# Reading an Interface, Mutation by Mutation

The surface at stake is a patch where a helix, an exposed strand and the loops around them meet. It belongs to the AbiEi antitoxin C-terminal domain-containing protein from Parcubacteria group, and the binder is a minibinder of 81 residues.

Target sequence: MVKKMNPLIVQQKLLESNVAIFSPREFQRIFSTSPLAVSKFIGRYTQKKFFLKLKNGLYCLASIKPSVFVVANKIYQPSYISLESALSFYNIIPEKTYSITSISSKATRSFMAMDQDFSYNKIKKKLFTGYCLIEKNNEKFLIAEPEKALMDYLYYLSRKKTELNDRLDVSHLIKKKIRQWQKLFNDSQIDNLVSKLYDDARAN

Starting binder: DEVIIRISVPFGDEPASLEALRERLMQNTDASDVEVRVRPDGFDEDRTTLVVVFRFPDDLDDDEAAELVRLVRKAYEELQS

The target's strand Y131 to K136 forms the middle of the patch. F89 and Y90 add an aromatic area, E145 and E147 negative charge, and K136, K176 and K177 positive charge. The binder lays its strand 1 along the target's strand, pairing backbone to backbone, and rests its helix 2 across the rest. Both the structures and the changes in binding described here are a model's predictions; nothing has been observed in an experiment.

In each round, mutations are made to the template, the best design so far. Try to guess the outcome before reading the result.

## Round 1: V3T + V69A

Is the V3T + V69A variant predicted to bind the target more tightly than the template does? In the template, V3 on strand 1 packs against the target's K136, while V69 on helix 2 packs against Y90 and I134.

Result: No, it is predicted to bind far less tightly, and the template stays. The model finds no dependable placement for the variant, so there are no new contacts to read. Alanine is smaller than valine and would fill less space beside Y90 and I134, a possible cause, but the two mutations are not separated.

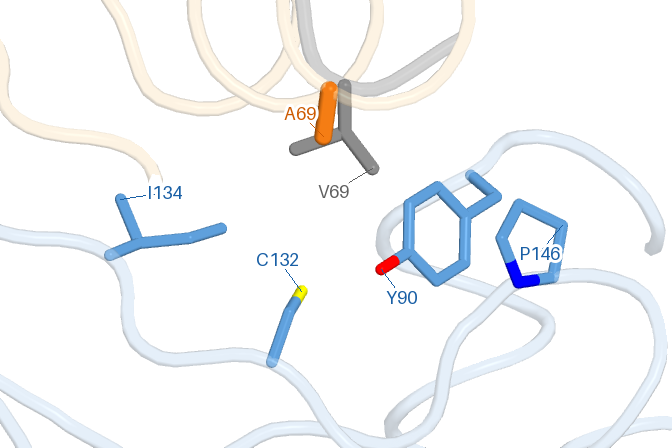
V69A, with the old side chain in gray, the new one in orange and target residues Y90, C132, I134 and P146 in blue, laid onto the earlier design's pose. In every panel, a dashed line is a polar contact in that particular model; the description keeps to bonds found in a majority of the models.

## Round 2: R6W + A66K

Where is the R6W + A66K variant predicted to land relative to the template? R6 on strand 1 pairs its backbone with the target's L133, packs on that residue and forms a salt bridge with E135. A66 on helix 2 sits against F89 and Y90.

Result: Far below it, by prediction, so the template is unchanged. Again the modelled complex does not settle. Tryptophan has no charge with which to replace the salt bridge to E135, which may contribute, though A66K could be equally responsible.

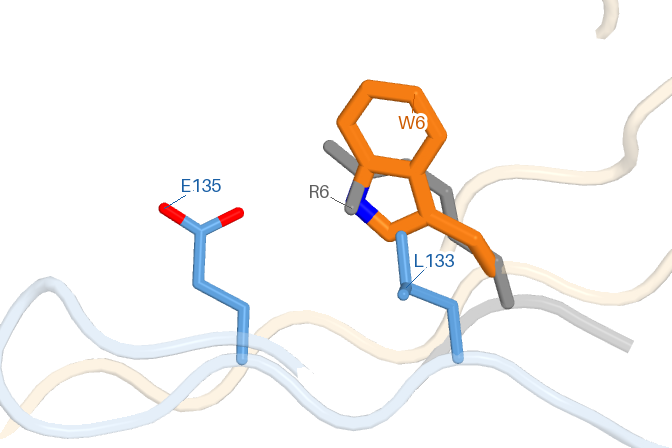
R6W, shown with target residues L133 and E135.

## Round 3: R6K + I7V + V69A

True or false: the R6K + I7V + V69A variant is predicted to outperform the template in binding the target. R6 and V69 have the roles already described, and I7 on strand 1 makes only slight contact with the target's C132 and E145.

Result: False, it is predicted to underperform by a wide margin, and the template stays. No reliable interface emerges. V69A is the one mutation shared with Round 1, so the loss of valine's bulk is a reasonable suspect, not a proven cause.

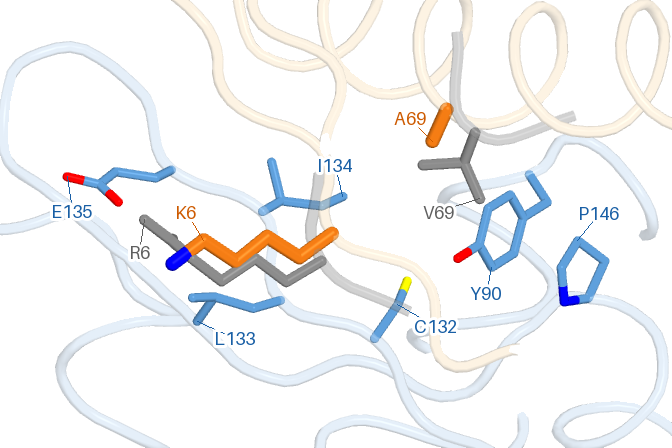
R6K and V69A, shown with target residues Y90, C132, L133, I134, E135 and P146.

## Round 4: I4T + S8R + A65M

Is I4T + S8R + A65M predicted to make the binder–target association less stable? I4 on strand 1 pairs its backbone with the target's E135 and packs on it. S8, farther along the strand, has no steady contact, and A65 on helix 2 packs on K136.

Result: No, the association is predicted to become more stable, a plain gain. All three mutations enter the template. T4 keeps the backbone pairing, R8 grazes Y131 and E145, and M65 still packs on K136. Nearby, the binder's D59 takes over from D62 in a salt bridge with K136, and the backbone of L60 hydrogen-bonds to that lysine. Methionine's greater length may give K136 more surface to rest on, but the gain belongs to the set.

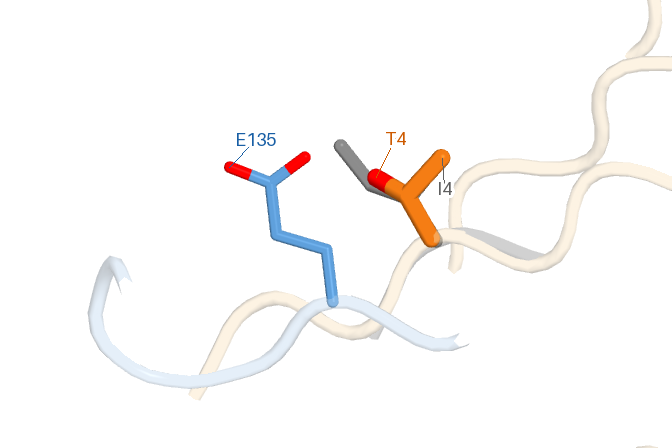
I4T, shown with target residue E135.

## Round 5: R47K + M65E + K74L

Is the R47K + M65E + K74L variant predicted to bind more tightly than the template? R47 on strand 3 has no steady contact with the target, M65 packs on K136, and K74 on helix 2 lightly touches I174.

Result: No, far less tightly in the prediction, and the template holds. The model cannot place this variant with confidence. Glutamate might be expected to attract K136, so the contacts do not explain the drop.

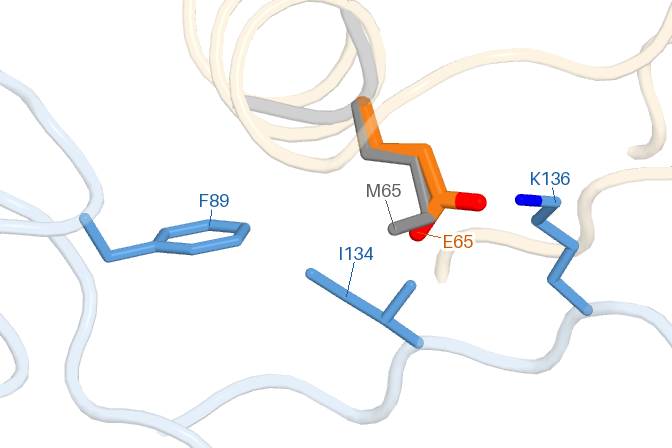
M65E, shown with target residues F89, I134 and K136, laid onto the earlier design's pose.

## Round 6: I5W + R73Y + Q80D

Where is the I5W + R73Y + Q80D variant predicted to land? I5 on strand 1 only grazes the target's L133. R73 on helix 2 packs on E145, P146 and I174 and forms salt bridges with E145 and E147, though it lies near the like-charged K177. Q80 has no steady contact.

Result: About on par, by prediction, so the template is kept. W5 packs on I134 and K136, Y73 on C132, E145 and P146, and D80 lightly touches K176. The binder also shifts: R6 now pairs its backbone with E135, and R8 pairs with L133. The new aromatic packing may offset the lost salt bridges.

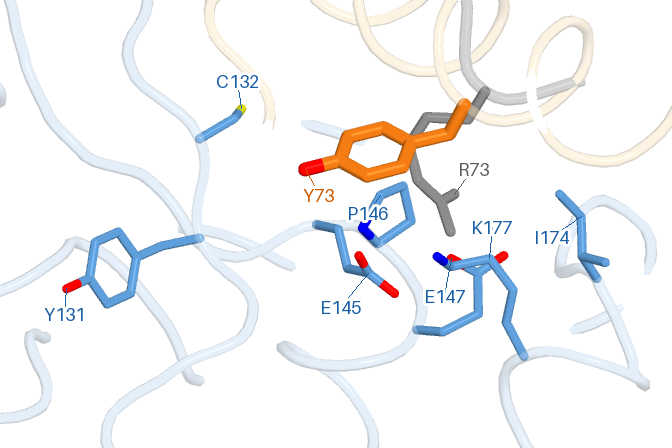
R73Y, shown with target residues Y131, C132, E145, P146, E147, I174 and K177.

## Round 7: T4L + L60W + A66K

True or false: the T4L + L60W + A66K variant is predicted to outperform the template. T4 pairs its backbone with the target's E135, L60 in a loop uses its backbone to hydrogen-bond to K136, and A66 packs on F89 and Y90.

Result: False, it is predicted to fall far short, and nothing carries forward. No trustworthy pose appears. A66K was also present in Round 2, and a long, charged side chain may suit this packed spot poorly, but neither round isolates it.

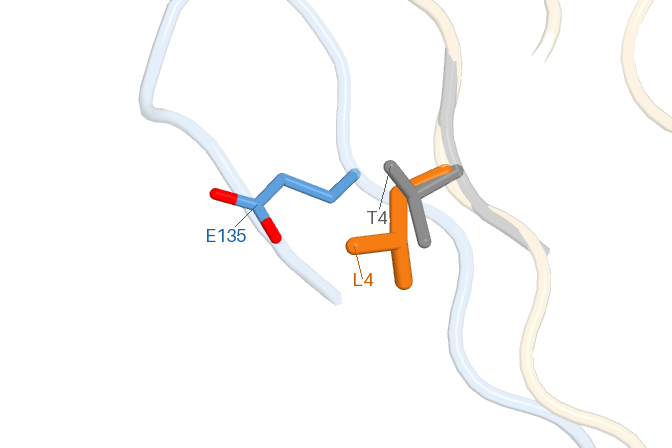
T4L, shown with target residue E135, laid onto the earlier design's pose.

## Round 8: R6Y + A66L + Q80E

Is R6Y + A66L + Q80E predicted to make the association less stable? R6 holds its pairing with L133 and its salt bridge with E135, A66 faces F89 and Y90, and Q80 touches nothing steadily.

Result: Yes, much less stable in the prediction, so the template remains. The model offers no firm interface. Leucine is apolar, like alanine, so if position 66 is at fault here, size is the likelier problem. The loss of R6's charge is another candidate.

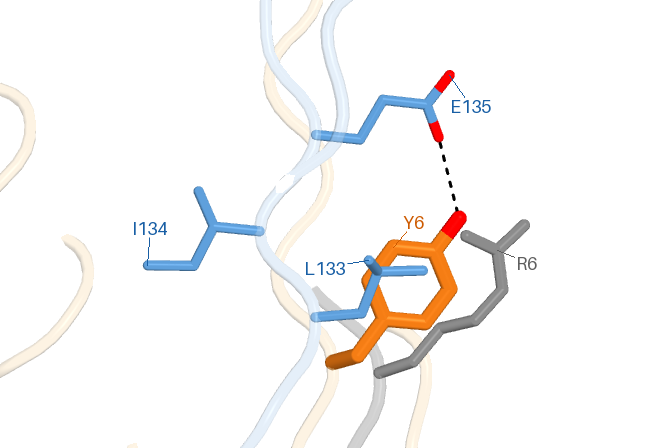
R6Y, shown with target residues L133, I134 and E135.

## Round 9: D1G + D59E

Is the D1G + D59E variant predicted to bind more tightly than the template? Both residues lie in loops: D1 packs on the target's K136, and D59 forms a salt bridge with it.

Result: No, it is expected to bind about as tightly, and the template is retained. G1 has no steady contact, and E59 hydrogen-bonds to N137 instead of pairing with K136. In the template, L60 and M65 also engage K136, which may soften the loss.

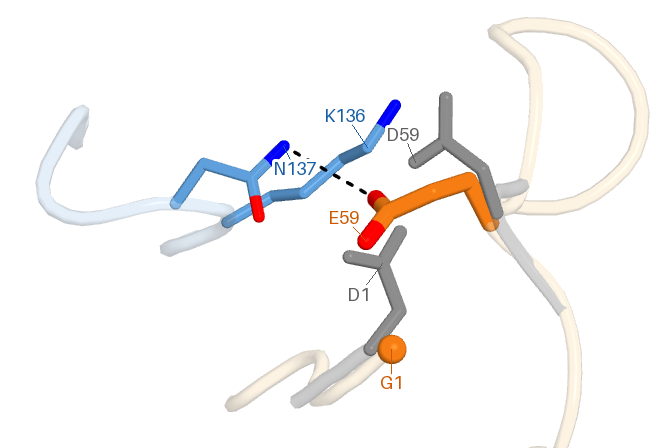
D59E and D1G, shown with target residues K136 and N137.

## Round 10: R6K + E23R + D59E

Where is the R6K + E23R + D59E variant predicted to land? R6 pairs with L133 and E135 as before, E23 on helix 1 has no steady target contact, and D59 forms its salt bridge with K136.

Result: Roughly level, by prediction, and the template does not change. K6 keeps the backbone pairing and the packing on L133, but its salt bridge with E135 is no longer seen. R23 still touches nothing steadily, and E59 keeps the salt bridge with K136. Lysine preserves the positive charge near E135, which may be why so little changes.

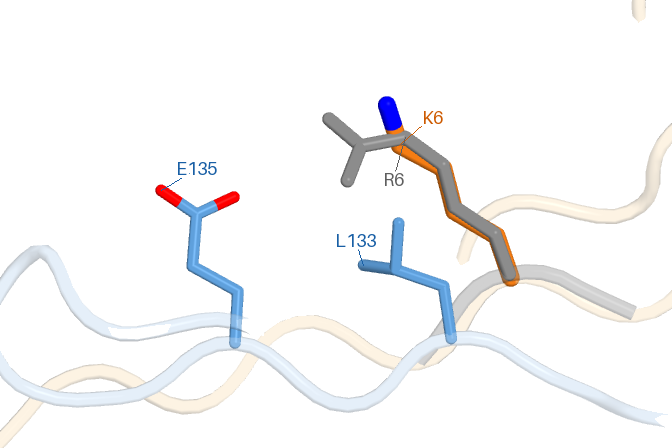
R6K, shown with target residues L133 and E135.

## Round 11: D1I + I5P + D63P

True or false: the D1I + I5P + D63P variant is predicted to outperform the template. D1 packs on the target's K136, I5 grazes L133, and D63 on helix 2 hydrogen-bonds to N91.

Result: False, it is predicted to underperform badly, and the template stands. The modelled interface is not dependable. Proline restricts the backbone and cannot donate a backbone hydrogen bond, so placing it in a strand and a helix may disturb the binder itself.

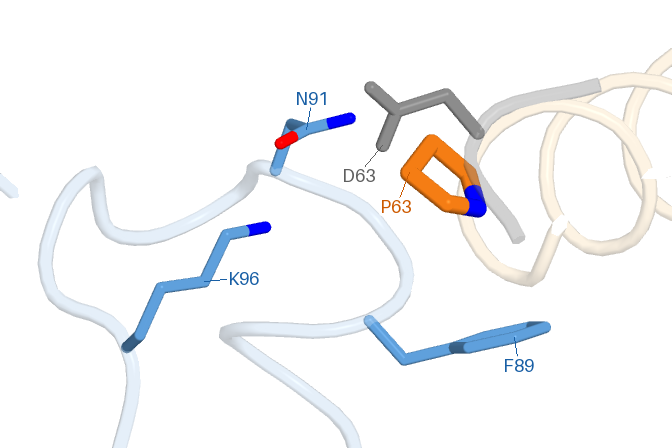
D63P, shown with target residues F89, N91 and K96, laid onto the earlier design's pose.

## Round 12: I7S + D63K + A66I

Is I7S + D63K + A66I predicted to make the association less stable? I7 makes slight contact with C132 and E145, D63 hydrogen-bonds to N91, and A66 packs on F89 and Y90.

Result: Yes, far less stable in the prediction, and the template is kept. No clear placement is found. Isoleucine, like the lysine and leucine tried earlier at 66, is larger than alanine, so crowding is a plausible cause, though not an isolated one.

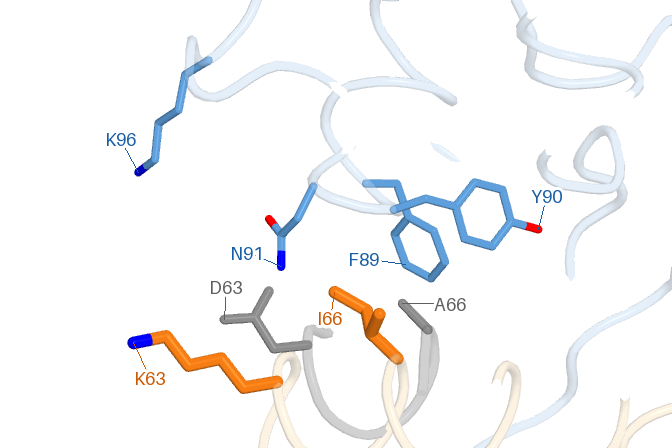
A66I and D63K, shown with target residues F89, Y90, N91 and K96.

## Round 13: R6H + D59V + E77R

Is the R6H + D59V + E77R variant predicted to bind more tightly than the template? R6 and D59 form salt bridges with the target's E135 and K136 respectively. E77 on helix 2 packs on I174 and forms a salt bridge with K176.

Result: No, it is predicted to bind less tightly, a plain loss, and the template stays. H6 keeps its hold on L133 and hydrogen-bonds to E135, while V59 only grazes K136. R77 still packs on I174 but now lies near K176 and K177, where like charges should repel. The binder's R70 also loses its hydrogen bond to the backbone of Y90.

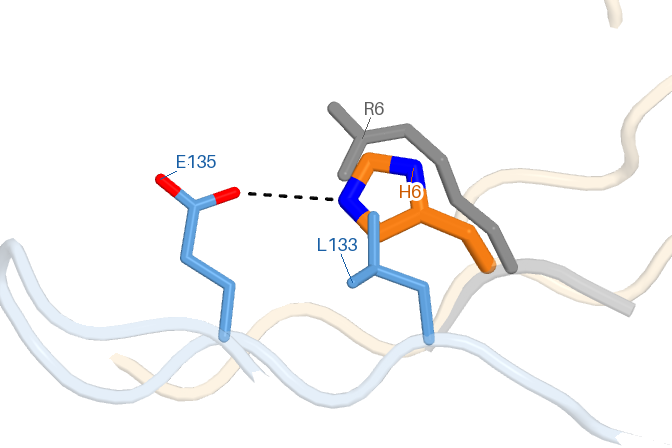
R6H, shown with target residues L133 and E135.

## Round 14: E2F + V3I + I5K

Where is the E2F + V3I + I5K variant predicted to land? E2, in a loop, lightly touches the target's E135, K136 and N137. V3 packs on K136, and I5 grazes L133.

Result: Far below the template, by prediction, so none of the three is adopted. The variant has no settled pose. K5 adds a positive charge to a strand that runs close to K136, which may be unfavorable, but the contacts cannot confirm it.

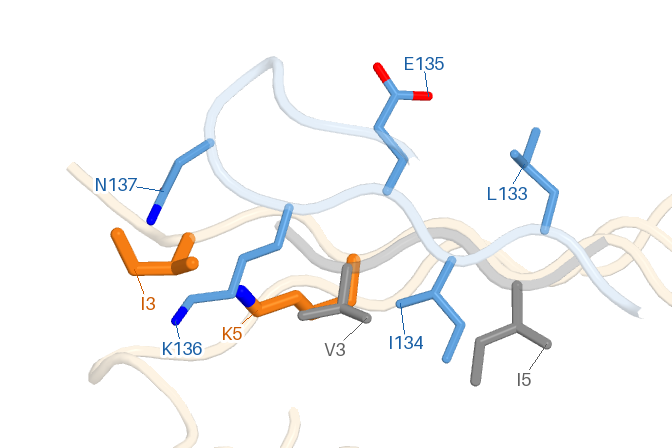
V3I and I5K, shown with target residues L133, I134, E135, K136 and N137, laid onto the earlier design's pose.

## Round 15: V3T + R70M

True or false: the V3T + R70M variant is predicted to outperform the template. V3 packs on the target's K136, and the side chain of R70 hydrogen-bonds to the backbone of Y90.

Result: True, it is predicted to outperform it, a plain gain, and both mutations join the template. T3 still packs on K136, while M70 packs on Y90, P146 and H172. Strand 1 also shifts: T4 now pairs its backbone with N137, I5 packs on K136, and R6 gives up its contacts with L133. Methionine's long, apolar side chain may suit the surface around Y90 and P146, though V3T could share the credit.

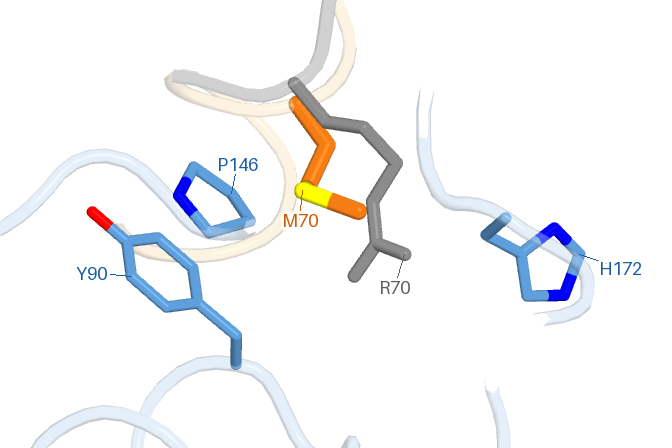
R70M, shown with target residues Y90, P146 and H172.

## The design that emerges

The last template is the best overall. It carries V3T, I4T, S8R, A65M and R70M, and its predicted binding is far better than the starting design's.

Final binder: DETTIRIRVPFGDEPASLEALRERLMQNTDASDVEVRVRPDGFDEDRTTLVVVFRFPDDLDDDEMAELVMLVRKAYEELQS

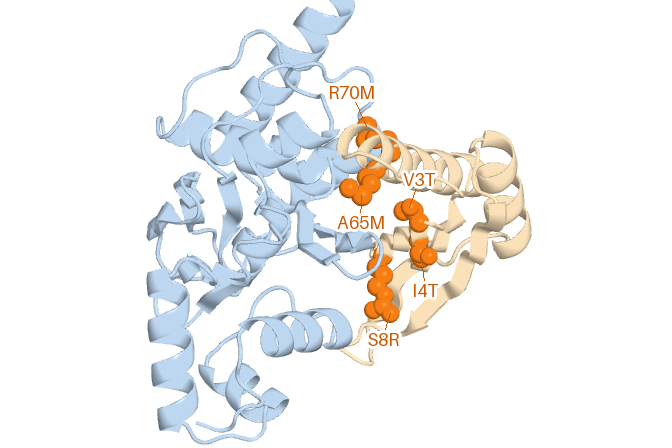
The whole final complex, with the target in pale blue, the binder in pale orange and the side chains that differ from the start as orange spheres.

## What this target wants from a binder

The predictions favor a strand that pairs along the target's strand up to N137, with a helix packed beside it. On the strand, position 6 seems to want a basic residue facing E135: arginine serves in the best design and lysine appears in a tie, while tryptophan and tyrosine appear only in sets that fare far worse. Threonine works at 3 and 4 in the final design.

On the helix, the predictions favor methionine at 65 and 70, against K136 and around Y90. Position 66 seems to need something small beside F89 and Y90, since every set with a larger residue there does far worse. Valine looks right at 69, as both sets with alanine fail to settle. An acidic residue suits 77, facing K176, and arginine at 73 can pair with E145 and E147, though tyrosine appears there in a tie. In the loop, an acid at 59 suits K136.

What to avoid, on the same evidence, is bulk at 66, positive charge at 77, and proline within the strand or helix. Most of these mutations were tested in company, so each lesson is a lead to test singly, not a settled rule.